# Mutating a minibinder against a uracil-DNA glycosylase

Target, a uracil-DNA glycosylase family protein from Bacillales (possibly one domain of it): MVHLEQQILQKKPHLILCLGNVAVQSFFQNSEVDVKTLRGAWHNVHGYQTAVAYHPLAVRRRPNLWSLFLSDWAFVAERYQNLNF

Starting binder, 78 residues: MSEEEKRKAVEAFREAAEEFLDALETVRELLESVPPGSEADKAIKEEGAEISERRLRRLAKAAAELPPSSPNLYLVLQ

Predicted starting complex, target first:
């Protein structure tokens, strides 16, 4: 957690994507949020634009999540592809 | 990190991102071509999940190795 936050501060990423409930709860520092409640929007977390999506292993375990997984990645990819390189 | 190493890191990230997004688009196209709940649907989802996880881990590693302030989608896993 502390080590991860230090790595992010050093990298200064344009966008952050948290994958899976453990990553979401750790990064948001909030045990009451999850992918289901936060997906589909960009959030300002620690000064970073942050989205969430299900972990691929969760999608494998629960195949009905595939449509949500694909939609959330398209949502994230659209913004990522519009970043200036 | 040298300028050459920075350039290679950025290209590796872009390549990993393209490979991952291409895999997702392929899965989307295949799922659209079969009835939901069919045996083909189940097979596509199983193989797609395995491929997606492998490519996502490569993308996350490439993102972690980018130089500071590079355009980046930083992945938080686990």
């Amino acid at each position: 957690m502390v080590h991860l936050e230090q790595q992010i501060l050093q990298k200064k990423p344009h966008l952050i994507l948290c994958l899976g409930n453990v990553a979401v709860q750790s990064f948001f520092q909030n045990s009451e949020v999850d992918v289901k409640t936060l997906r589909g929007a960009w959030h300002n977390v620690h000064g970073y634009q942050t989205a969430v999506a299900y972990h691929p292993l969760a999608v494998r375990r629960r195949p009905n999540l595939w449509s949500l997984f694909l939609s959330d990645w398209a949502f994230v990819a659209e913004r990522y592809q519009n970043l200036n390189f | 990190m040298s300028e050459e190493e920075k350039r290679k890191a950025v290209e590796a990230f872009r390549e990993a991102a393209e490979e991952f997004l291409d895999a997702l688009e392929t899965v989307r196209e295949l799922l659209e071509s079969v009835p939901p709940g069919s045996e083909a649907d189940k097979a596509i989802k199983e193989e797609g999940a395995e491929i997606s996880e492998r490519r996502l881990r490569r993308l996350a590693k490439a993102a972690a190795e980018l130089p500071p302030s590079s355009p980046n989608l930083y992945l938080v896993l686990q």

The target's site combines a helical face, including R60, W66, F69, W73 and Y80, with a strand running from L15 to L19. The binder lays two helices against that face and pairs its own short strand with the target's. All structures and binding effects here are computed predictions, with nothing measured. Each variant is built on and compared with the baseline, the best design so far.

## S52→D

Problem: What does aspartate do at position 52, in the binder's second helix?

Solution: The variant is expected to be a much weaker binder. Binder S52 grazes the target's W66 and F69, and with aspartate no reliable complex is predicted. A charge beside these aromatic rings probably loses water without finding a partner.

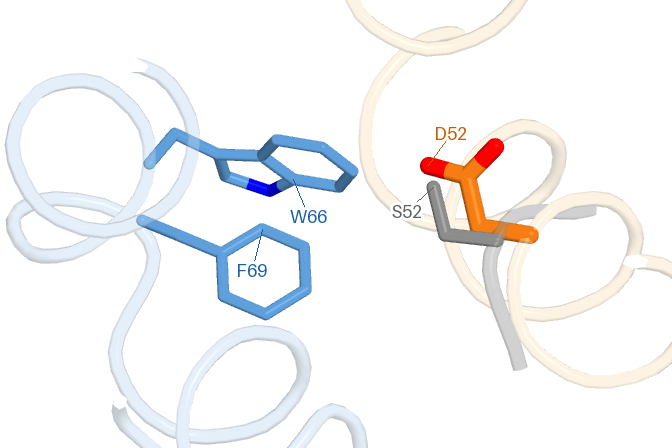
S52→D near the target's W66 and F69, with the old side chain gray, the new one orange and target residues blue. These views use one predicted model apiece and draw its polar contacts as dashes; the text counts only contacts that most of the models share.

## R57→K

Problem: Does exchanging one positive side chain for another in the second helix matter?

Solution: Predicted binding is about the same, so the baseline stays. Neither arginine nor lysine at binder position 57 touches the target consistently, and the swap preserves the charge.

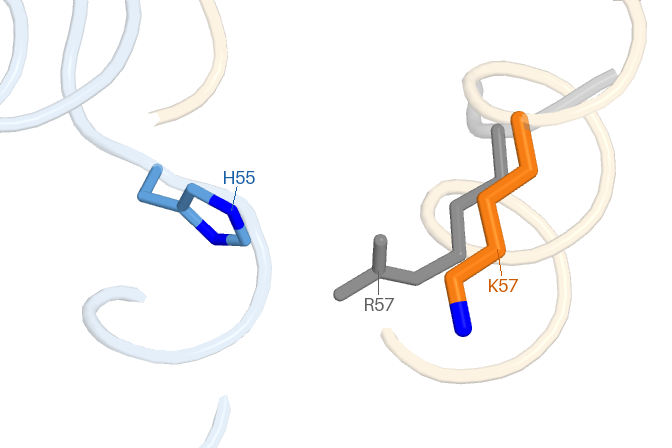
R57→K with the target's H55.

## L56→E

Problem: How does glutamate fare in place of this second-helix leucine?

Solution: A far weaker binder is expected. Binder L56 nestles among the target's L19, P56 and W73, while the variant has no dependable placement. The likely cost is trading a hydrophobic anchor for a charge in nonpolar surroundings.

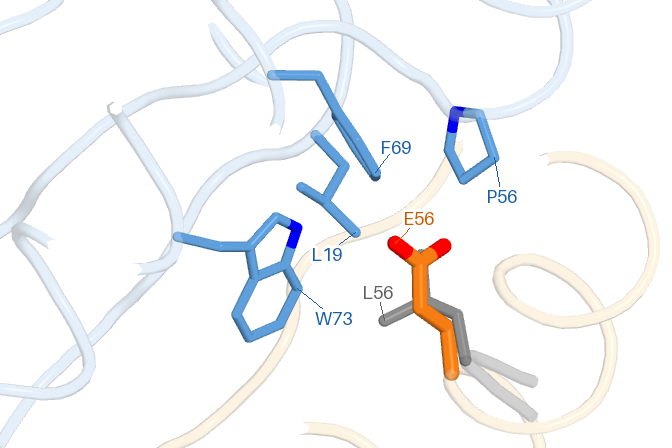
L56→E with the target's L19, P56, F69 and W73.

## S70→I

Problem: What follows from isoleucine in the loop before the binder's strand?

Solution: This variant is expected to bind much more weakly. Binder S70 only brushes the target's H14, yet the mutation leaves the docking uncertain. So light a contact does not explain the loss, though branching next to the backbone might strain the loop.

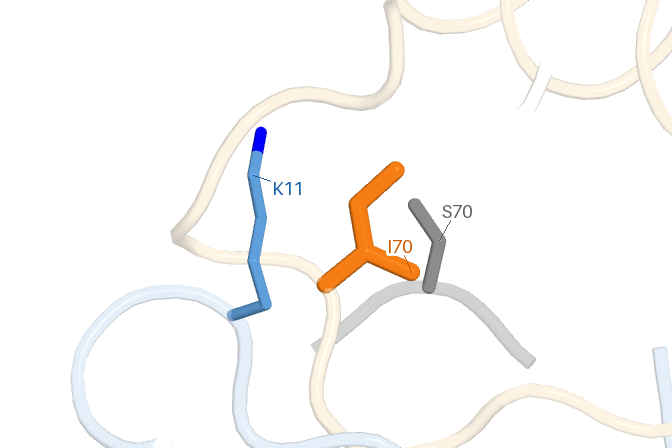
S70→I overlaid on the baseline's pose, with the target's K11.

## A17→L

Problem: What happens when this alanine in the binder's first helix grows into leucine?

Solution: The result is expected to be a much stronger binder and becomes the baseline. Binder A17 scarcely reaches the target's Y80, whereas leucine rests against it. The longer nonpolar side chain probably fills a gap and shields the ring from water.

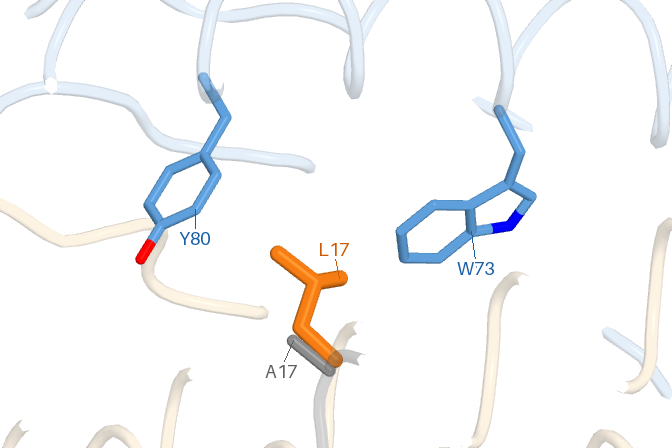
A17→L with the target's W73 and Y80.

## R28→D/S52→T

Problem: How does a charge reversal in the first helix combine with threonine in the second?

Solution: The pair is expected to make a weaker binder. Binder position 28 touches the target's L70 either way. Where S52 skims the target's P56, W66 and F69, threonine settles against W66.

Elsewhere, binder F20, L59 and P71 gain contacts with the target's F69, W73 and Y80 respectively, but binder E46 and E53 lose their packing against the target's R60 and L57. The helices may shift, and neither mutation can be blamed individually.

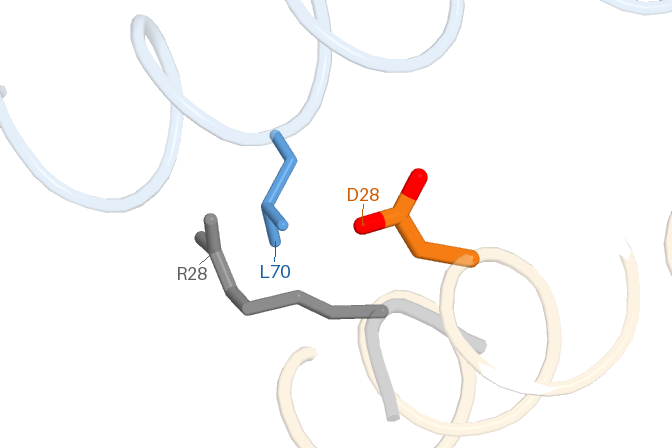
R28→D with the target's L70.

## E65→W/S70→L

Problem: What do hydrophobic residues do at the second helix's end and in the following loop?

Solution: Much weaker binding is expected. Binder E65 lightly touches the target's K11, and S70 its K12 and H14. The variant yields no trustworthy complex. Nonpolar groups may suit this polar edge poorly, but the contacts identify neither a cause nor a culprit.

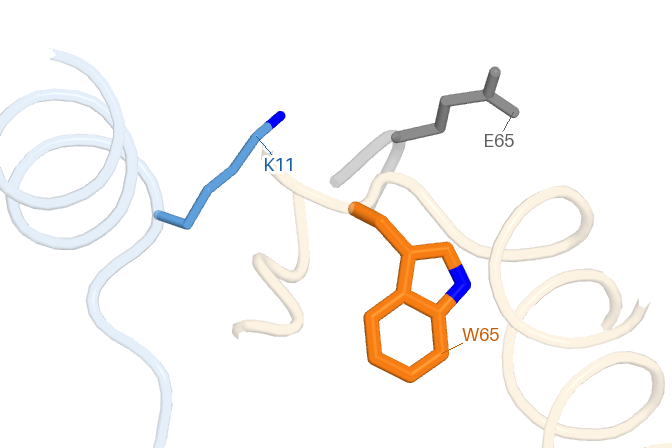
E65→W overlaid on the baseline's pose, with the target's K11.

## E53→Y

Problem: Can tyrosine stand in for this glutamate in the second helix?

Solution: With tyrosine, the design is expected to be a far weaker binder. Binder E53 lies against the target's P56 and L57, and the variant cannot be placed with confidence. Glutamate can offer its carbon stem while turning its charge toward water; a broad, rigid ring may not fit.

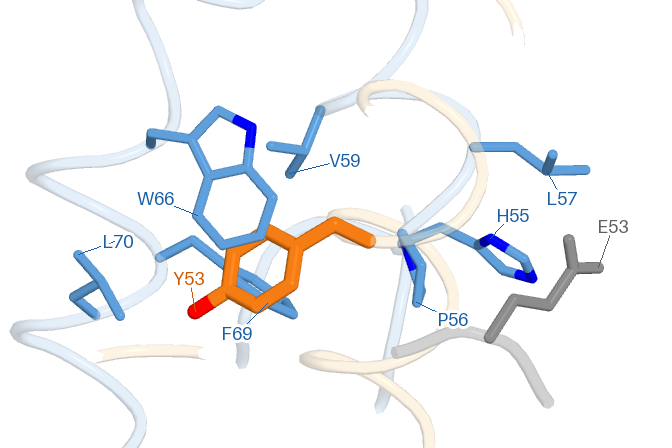
E53→Y overlaid on the baseline's pose, with the target's H55, P56, L57, W66 and F69.

## L77→I

Problem: Does swapping leucine for its isomer just past the binder's strand make a difference?

Solution: This variant is expected to be a stronger binder and takes over as the baseline. Binder I77 keeps leucine's contact with the target's L19 and also reaches its H55, while binder V76 gains packing against the target's L4. Isoleucine favors an extended backbone, which may help seat the strand's end.

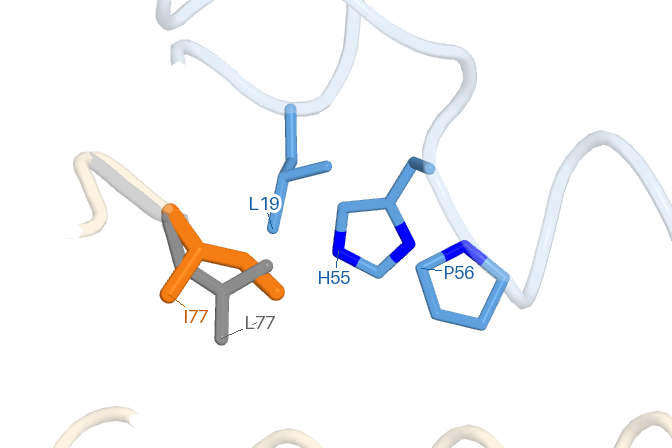
L77→I with the target's L19, H55 and P56.

## F20→L/S70→W

Problem: What comes of a smaller residue in the first helix and a larger one in the loop?

Solution: A stronger binder is expected, and both mutations join the baseline. Binder F20 contacts the target's F69 and W73, and leucine keeps only W73. Binder W70 gives up serine's hydrogen bond to the target's H14 and merely grazes H14 and Y80.

Nearby, binder P71 gains packing and a backbone hydrogen bond with the target's Y80, and binder N72 a hydrogen bond to the target's H14. Binder S69 loses its backbone bond with the target's K11. A reseated loop could explain the gain, though neither mutation is tested alone. Bulk at position 70 is evidently not enough to explain the earlier losses.

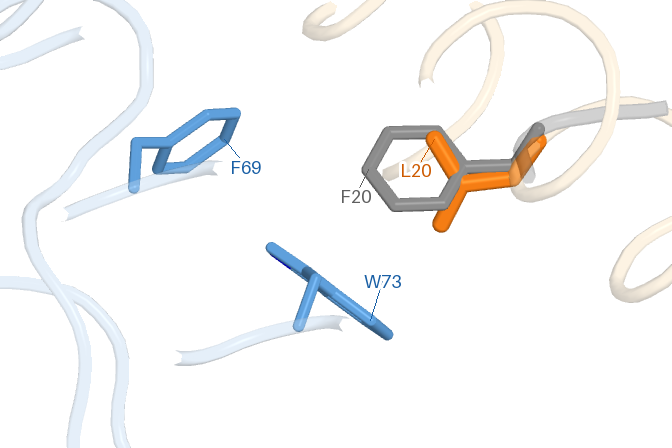
F20→L with the target's F69 and W73.

## E25→R

Problem: What is the effect of reversing this charge in the first helix?

Solution: The reversal is expected to give a much weaker binder. Binder E25 has no lasting target contact, yet with arginine no convincing complex emerges. The contacts do not account for this; altered charge balance within the binder is one possibility.

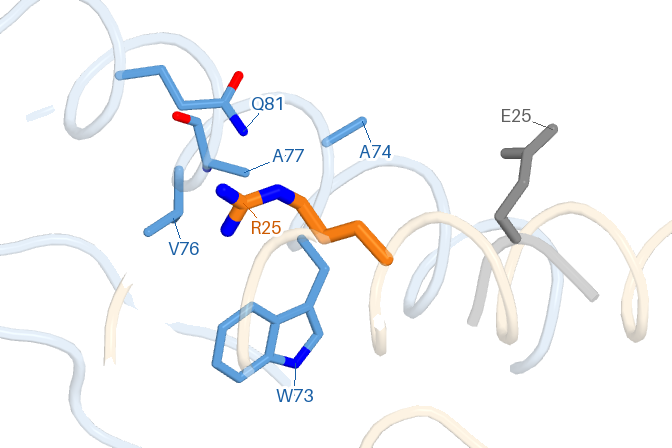
E25→R overlaid on the baseline's pose, with the target's W73, A74, V76, A77 and Q81.

## A63→E/S69→G

Problem: How does glutamate late in the second helix combine with glycine in the loop?

Solution: Together they are expected to weaken binding greatly. Neither original residue holds a steady target contact. Binder E63 now brushes the target's K11, G69 bonds to its backbone, and Y74 leans against it. However, binder E53 loses the target's P56, P71 its packing with the target's Y80, and N72 a hydrogen bond to the target's H14. Movement toward K11 may cost better contacts, with either mutation potentially responsible.

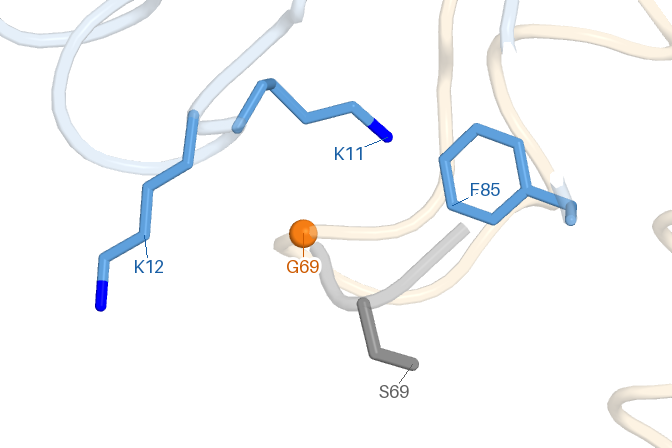
S69→G with the target's K11, K12 and F85.

## A63→E/V76→I

Problem: What if the same glutamate accompanies isoleucine in the binder's strand?

Solution: Here too, a much weaker binder is expected. Binder E63 forms a backbone hydrogen bond with the target's K11, which alanine lacks. Binder I76 retains valine's strand pairing and its contacts with the target's L4, C18 and A23, adding I16 and F27. Binder Q78 also reaches the target's A23.

Meanwhile, binder L59 leaves the target's W73, and P71 loses both packing and hydrogen bonding with the target's Y80. These losses may outweigh the gains. A63→E appears in both variants that loosen P71, making it a suspect, although it is never isolated.

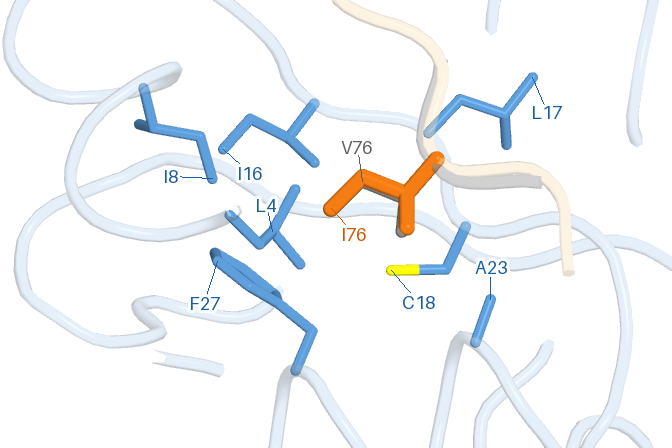
V76→I with the target's L4, I16, C18, A23 and F27.

## L24→Y/L73→M

Problem: Can tyrosine in the first helix and methionine in the strand replace two leucines?

Solution: The variant is expected to be a far weaker binder. Binder L24 fits against the target's F69, L70 and W73, and binder L73 against the target's L15, W73 and V76. After mutation, the binding arrangement is unresolved. Tyrosine may crowd its niche, or flexible methionine may fit less snugly; the pair cannot separate these effects.

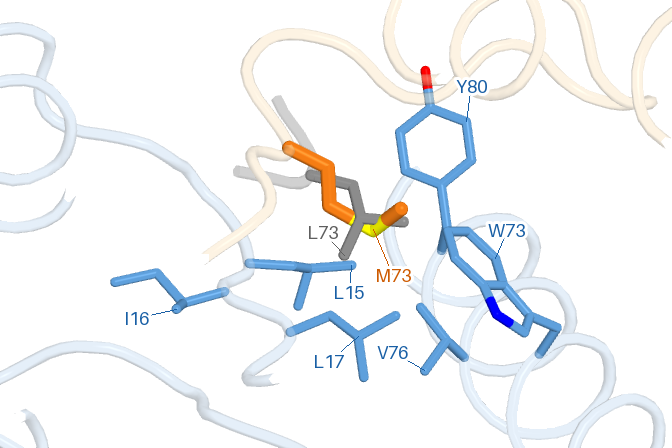
L73→M with the target's L15, L17, W73, V76 and Y80.

## A49→V/V76→I

Problem: What happens when a second-helix residue and a strand residue both grow slightly?

Solution: Binding is expected to be much weaker. Binder A49 sits against the target's R60, while binder V76 pairs with the target's L17 and L19 and touches its L4, C18 and A23. The variant finds no credible docking, and crowding at either position could be the cause.

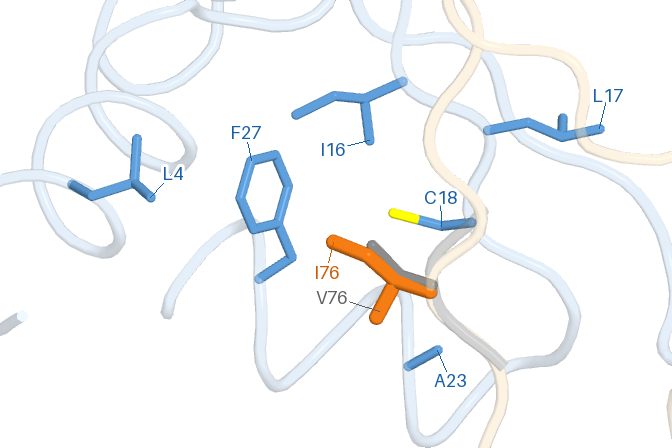
V76→I with the target's L4, I16, C18, A23 and F27.

## A49→V

Problem: What does valine at position 49 do alone?

Solution: It is expected to make a much weaker binder, again with no reliable complex. Binder A49 meets the target's R60 between E46 and E50, the binder glutamates that form salt bridges with it. Valine may crowd this arrangement, and it also favors helices less than alanine does. This mutation suffices to explain the preceding loss, leaving the effect of V76→I unsettled.

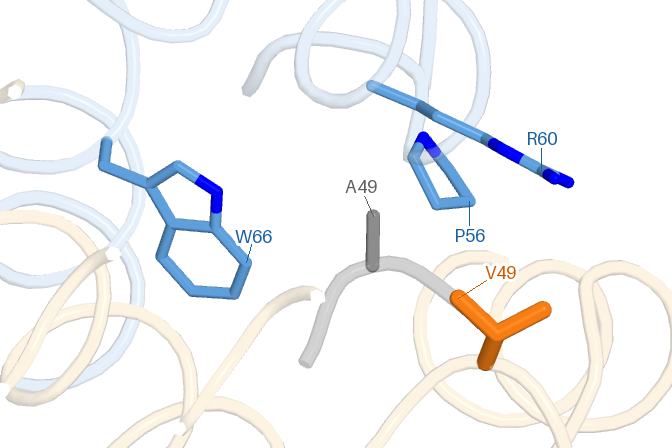
A49→V overlaid on the baseline's pose, with the target's P56, R60 and W66.

## The resulting design

The best design carries A17→L/F20→L/S70→W/L77→I. It is expected to be a much stronger binder than the start, and its interface is predicted with confidence.

Final sequence: MSEEEKRKAVEAFREALEELLDALETVRELLESVPPGSEADKAIKEEGAEISERRLRRLAKAAAELPPSWPNLYLVIQ

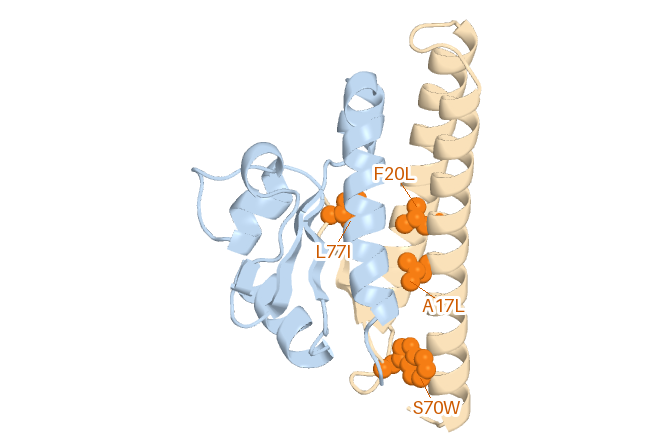
The final complex, with the target pale blue, the binder pale orange and side chains that differ from the start as orange spheres.

## What this target wants

The predictions favor nonpolar side chains over the target's aromatic face. Binder F13, L17 and P71 meet its Y80, with leucine at 17 the clearest single gain. Binder leucines 20, 24, 56, 59 and 73 surround its W73.

They also favor keeping binder residues 72 to 76 paired with the target's strand, followed by isoleucine at 77 against its L19, H55 and P56. Around the target's R60, the preferred design holds glutamates at binder positions 46 and 50 and a small alanine at 49.

The predictions disfavor acidic residues at binder positions 52 and 56, valine at 49, tyrosine at 53, arginine at 25 and isoleucine at 70. Tryptophan at 70 is supported only together with leucine at 20. Added contacts with the target's K11 deserve caution when they come at the expense of its Y80.